# Substitutions in a minibinder against a Cohnella polyketide cyclase

The target was a polyketide cyclase from Cohnella.

Target sequence: MKFINSTIAEVSTEALWQAWADVPSWPQWDREIVEAKLEGPFAVGVSGGMKSAKGGVWSKFRIVGIDKAKGYSCIVPLPGGRLTFNRSFEKLNTGALRITHELDFTGLLGWLYAFIIGRPTNKIYPEMLQTFVELVQERDRKDGLPS

Starting minibinder sequence: SPPKIDLPPEERREFRRFFRESMRRQSIEDLEKVLRFLERLQADPKGVVEEFYAQGALAAPYLEEQVNTMALLVEDLVEVARRVLAEKKAEAGL

This is the structural model for those sequences.
């Protein structure tokens, strides 16, 4: 079961990738986490963690796909299931980007995790995605001017 | 007091329909595995969550919320699973 959230933003792909790859900054736009880290460079096969705002224990994730022209994918293993989070962009003819954040719940219990995790998260995802875009826009402005 | 999130009756009916549709798509063998898990969750919700922790498979960002949500819904899940399993067995001549 998939939960798909998209927005259109006038941002550079460079600033978008900087924001995505800056894993420790994820709590600035994802209010369901208070800390995030990566156990190496932003690369396929590298594992990381996300600490919940609501319970204080770490989720493990692993980067399983990177395509600089399209986006990246991570997996979170779950008992009897899996959460895959996919983050992507598409260049529009206007020069803007369509940015998409997707949650995908699979496996025997995937439908249950979609209900208990996916649906509540999806209710706030449009707001989180808008906050993310604002932070990418800030990176773009800083990159366009000497600091 | 019991750790519950009250659902509006219309929302509860929608969730039961969603659960039924999801379970109908599963094989008898897979639905039997799901039912055993749900019965374990109904009987010992804290034990199930502790098992997930011990295995390192469920990161705790939603642990308490997951337990509360599962506890609220587990009676509905078990009832629907038992009914769907009986229906699927009858259809298969079992």
């Amino acid at each position: 079961m998939k939960f798909i959230n998209s927005t259109i933003a006038e941002v550079s792909t460079e600033a978008l990738w900087q924001a995505w790859a800056d894993v420790p900054s994820w709590p600035q736009w994802d209010r369901e986490i208070v800390e995030a880290k990566l156990e190496g460079p932003f690369a396929v096969g590298v594992s990381g963690g996300m600490k919940s705002a609501k319970g204080g224990v770490w989720s493990k994730f692993r980067i399983v796909g990177i395509d600089k022209a399209k986006g990246y994918s991570c997996i979170v293993p779950l008992p009897g299931g899996r959460l895959t989070f996919n983050r992507s962009f598409e260049k529009l003819n206007t020069g803007a980007l369509r940015i998409t954040h997707e949650l995908d719940f699979t496996g025997l219990l995937g439908w249950l995790y979609a209900f208990i995790i996916g649906r509540p998260t999806n209710k706030i995802y449009p707001e989180m995605l808008q906050t993310f875009v604002e932070l990418v826009q800030e990176r773009d402005r800083k990159d366009g001017l000497p600091s | 007091s019991p750790p519950k999130i009250d659902l509006p009756p219309e929302e509860r009916r929608e969730f039961r329909r969603f659960f039924r549709e999801s379970m109908r798509r599963q094989s008898i063998e897979d639905l039997e595995k799901v039912l055993r898990f749900l019965e374990r969750l109904q009987a010992d919700p804290k034990g199930v969550v502790e098992e997930f922790y011990a295995q390192g498979a469920l990161a705790a960002p939603y642990l308490e919320e997951q337990v509360n949500t599962m506890a609220l819904l587990v009676e509905d899940l078990v009832e629907v699973a038992r009914r769907v399993l009986a229906e699927k067995k009858a259809e298969a001549g079992l």

Every structure and outcome described here was computed, and none was measured.

## Helix 3 of the binder

The first variant carried F52Y in helix 3, where the binder's Phe52 rested against target Pro79. Predicted affinity was essentially unchanged, and the starting sequence remained the best design so far. In a shifted pose, Tyr52 touched target Leu78 and Pro79 and hydrogen-bonded to the backbone of Gly80. Binder Phe37 also reached Pro79, while binder Phe18 lost target Met1, so gains and losses may have cancelled.

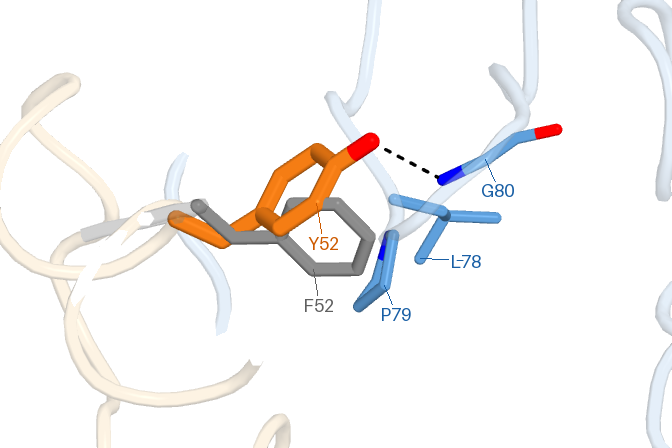
F52Y, with the old side chain in gray, the new one in orange, and target Leu78, Pro79 and Gly80 in blue. The close-ups each come from a single predicted structure, whose polar contacts are dashed; the description keeps to bonds found in a majority of the models.

## Around target Leu108, Trp111 and Phe115

S22V replaced a serine in binder helix 1 that lay against target Trp111. The modelled interface deteriorated sharply. No reliable binding arrangement emerged, possibly because the branched valine needed more room than serine beside the indole ring.

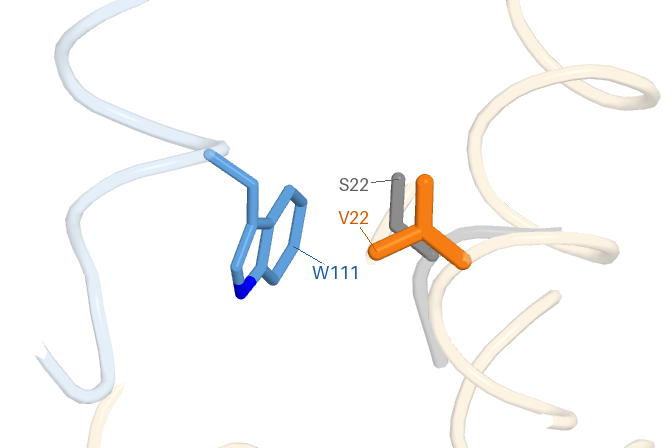
S22V beside target Trp111, with the variant overlaid on the earlier pose.

Binder Gln26, a loop residue that only grazed target Leu108 and Trp111, was changed by Q26T. This variant was predicted to bind worse, and its placement was too uncertain to assign contacts. A short, β-branched side chain may have suited the loop less well than a long, flexible one.

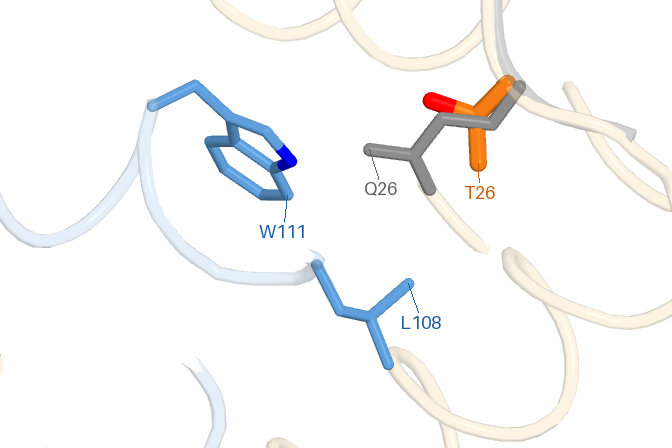
Q26T with target Leu108 and Trp111.

With S22L, leucine took the place of the binder serine next to target Trp111. Predicted affinity fell steeply, and the binder could not be positioned with confidence. Leucine, unlike valine, favors helices, so their shared result suggested that this site needed serine's small size or its hydroxyl group.

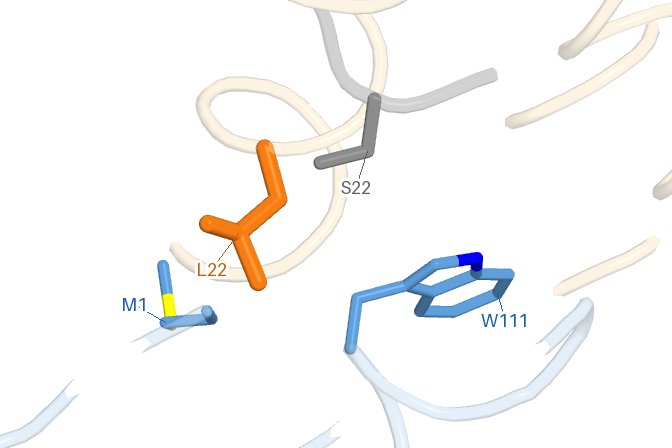
S22L shown with target Met1 and Trp111.

In binder helix 5, L77I altered a leucine that contacted target Trp111 and Leu112. The predicted effect was negative, leaving no dependable model of the complex. Isoleucine matches leucine in size but branches closer to the backbone, so shape probably mattered more than hydrophobicity alone.

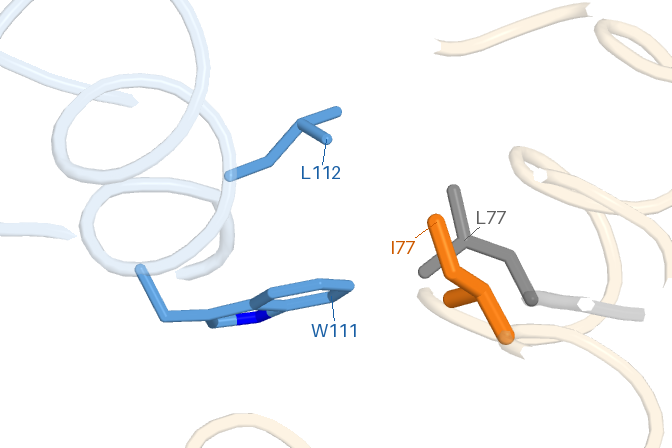
L77I near target Trp111 and Leu112.

D30W put tryptophan in binder helix 2, where Asp30 had leaned on target Leu108. The variant was predicted to bind far worse, and its contacts could not be established. Although leucine is a plausible partner for an aromatic ring, the added bulk or the lost charge may have disturbed this part of the binder.

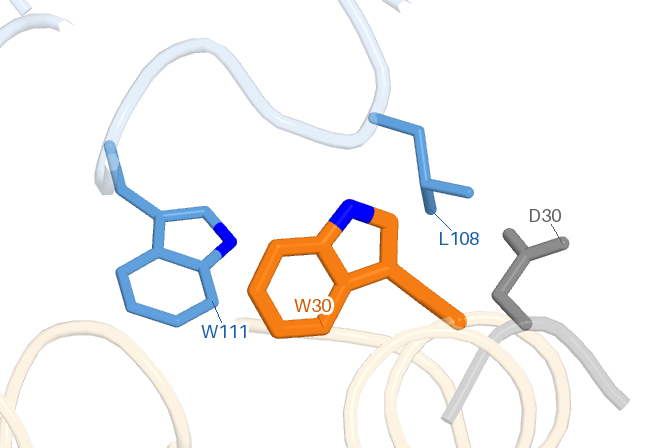
D30W with target Leu108 and Trp111.

The binder's Phe18 touched target Met1 and Phe115 before the substitution F18P. The modelled interface deteriorated severely, with no trustworthy pose remaining. Proline removed an aromatic surface and, lacking a backbone amide hydrogen, probably also distorted helix 1.

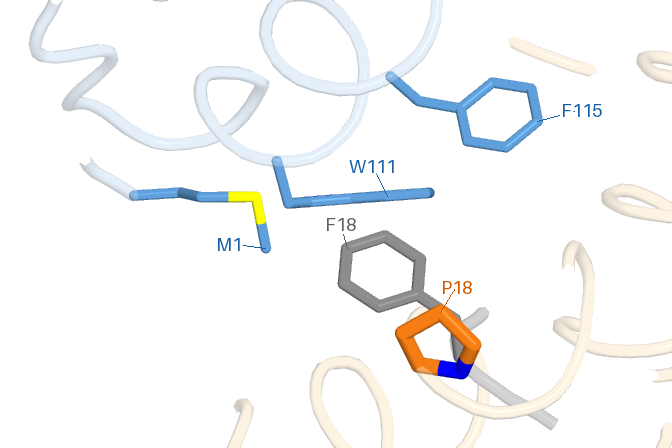
F18P overlaid on the earlier pose, with target Met1, Trp111 and Phe115.

## Binder helix 4 and the surroundings of target Leu108

A59K lengthened an alanine in binder helix 4 that lightly brushed target Trp58, Ser59 and Lys60. Predicted affinity fell. The complex was not modelled convincingly, but crowding against this target strand or repulsion from its Lys60 offered possible explanations.

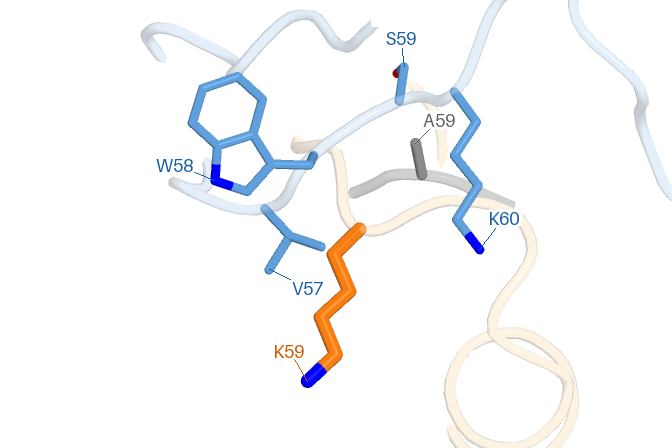
A59K overlaid on the earlier pose, alongside target Val57, Trp58, Ser59 and Lys60.

Q26M exchanged the binder glutamine at the fringe of target Leu108 and Trp111 for methionine. The predicted effect was neutral, and the substitution was not kept. Met26 made the same marginal contacts, while binder Phe18 gained one with Trp111. Together with the threonine result, this suggested that a long side chain without β-branching was tolerated whether polar or not.

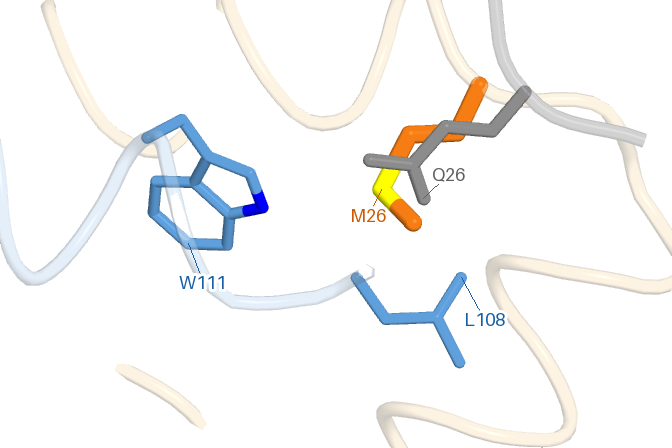
Q26M beside target Leu108 and Trp111.

Binder Ala60, in helix 4, had no consistent target partner and was enlarged by A60I. The variant was predicted to bind about as well as the best design so far and was set aside. Ile60 did reach target Ile117, but this hydrophobic contact apparently added little.

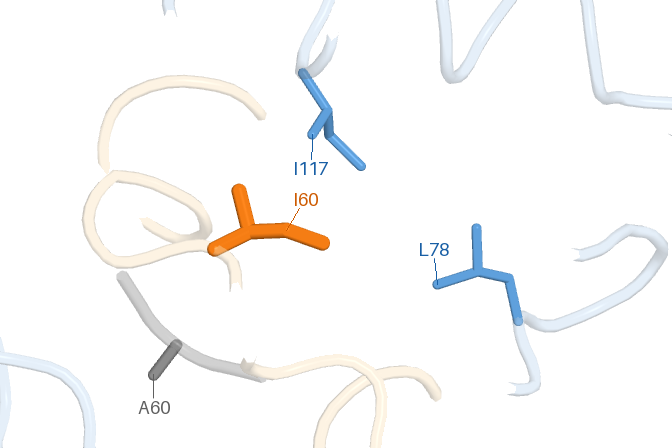
A60I with target Leu78 and Ile117, the earlier binder overlaid on the new pose.

D30L placed leucine where the binder's aspartate met target Leu108. Predicted affinity fell markedly, and no credible pose was found. Since leucine is much smaller than tryptophan, loss of the carboxylate seemed the likelier common cause, although the contacts did not reveal its role.

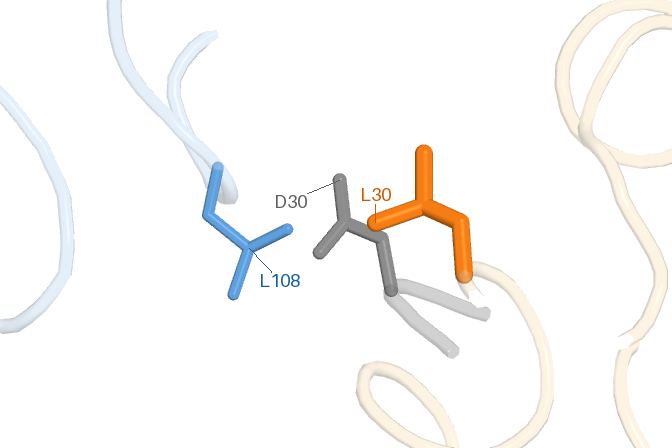
D30L next to target Leu108.

One turn along binder helix 2, K33Y replaced a lysine that also lay against target Leu108. The predicted effect was strongly negative, and the binding arrangement became uncertain. A rigid ring may have been a poor substitute for lysine, which can lay its methylene groups on leucine while keeping its charge in water.

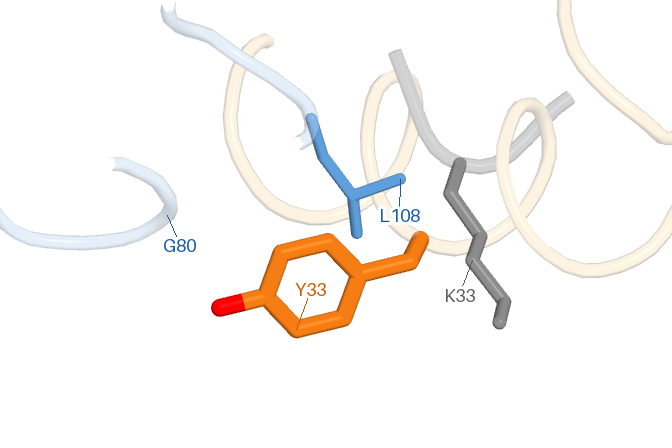
K33Y with target Gly80 and Leu108.

## Binder helix 1 and the region around target Phe115 and Ile116

M70D, also made in the starting sequence, introduced aspartate at a binder loop position where methionine contacted target Ile116. The modelled interface improved greatly, and this variant became the best design so far. Asp70 itself had no persistent target contact, but the pose shifted. Binder Gln26 formed a hydrogen bond to the backbone of target Leu108, and binder Val34 and Phe52 met target Trp111 and Tyr113, respectively. Aspartate's preference for water may have favored a different seating of the binder, making the benefit indirect.

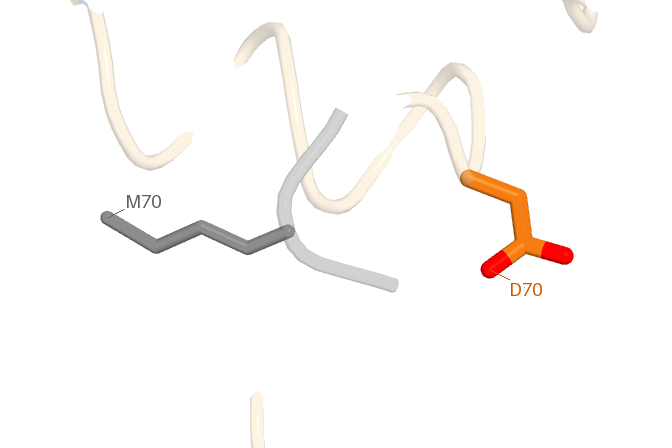
M70D, with the earlier binder overlaid on the new pose and no target residue near enough to draw.

On the M70D background, R25E reversed the charge of a binder helix 1 arginine that lacked a regular target partner. Predicted affinity held level, so Arg25 was retained. Glu25 likewise made no lasting contact, which probably explained the indifference to charge.

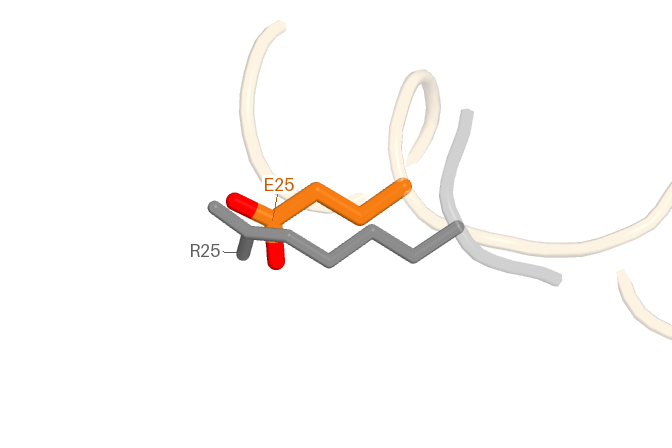
R25E, with no target residue close enough to be shown.

F15R was added to the M70D design in helix 1, where binder Phe15 sat against target Phe115. The variant was predicted to bind better and became the best design so far. Arg15 kept the Phe115 contact, while binder Val34 lost target Trp111. Arginine can lie against an aromatic ring, potentially in a cation–π interaction, while tolerating solvent better than phenylalanine. That may have helped, though the contacts alone did not explain the gain.

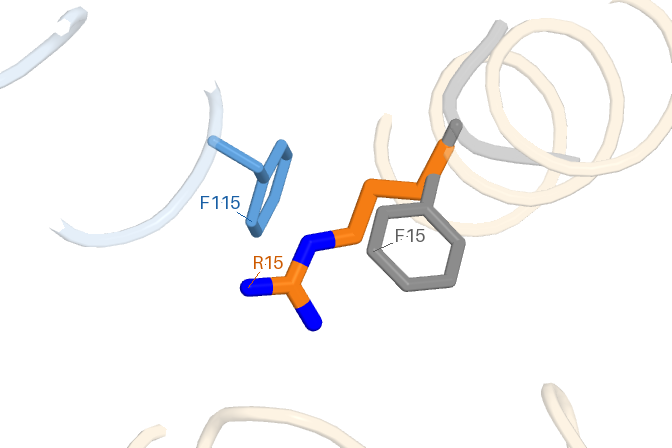
F15R against target Phe115.

## The interface as a whole

The best design overall combined M70D and F15R. It was predicted to bind far better than the starting design, with a confidently modelled interface.

Final minibinder sequence: SPPKIDLPPEERRERRRFFRESMRRQSIEDLEKVLRFLERLQADPKGVVEEFYAQGALAAPYLEEQVNTDALLVEDLVEVARRVLAEKKAEAGL

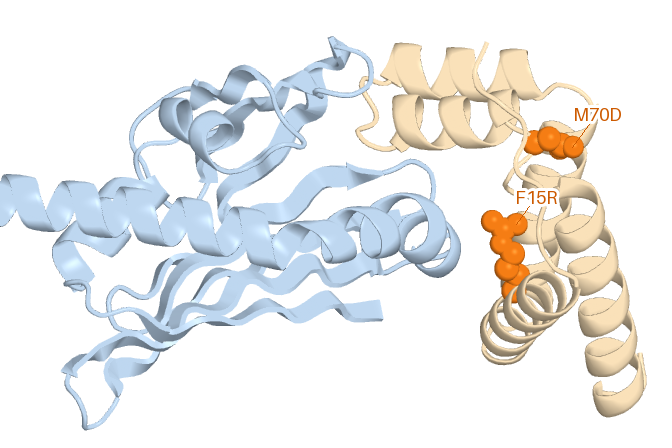
The final complex, with the target in pale blue, the binder in pale orange, and the substituted Arg15 and Asp70 as orange spheres.

The predictions favored largely hydrophobic coverage of the target stretch from Leu108 to Ile117. Binder Phe19, Met23 and Leu77 contacted target Trp111, while binder Phe18, Phe19 and Leu72 joined Arg15 around target Phe115. Binder Val34 and Phe37 covered target Leu109, and the aromatic ring at binder position 52 met target Pro79 and Tyr113.

Polar contacts completed the modelled interface. The backbones of binder Gly56 and Leu58 hydrogen-bonded to target Ser59, binder Tyr62 hydrogen-bonded to target Glu32, and binder Glu65 formed a salt bridge with target Lys54. None of these four binder positions was varied.

Among the binder residues compared, the predictions favored arginine at 15, phenylalanine at 18, a small serine at 22, a long flexible side chain at 26, the charged Asp30 and Lys33, aspartate at 70 and leucine at 77. They argued against larger hydrophobic residues at 22 and 30, tyrosine at 33, β-branching at 26 and 77, proline at 18 and lysine at 59. Despite the target's nonpolar surface, no substitution that made the binder more hydrophobic clearly raised predicted affinity, whereas both retained substitutions replaced a hydrophobic side chain with a charged one.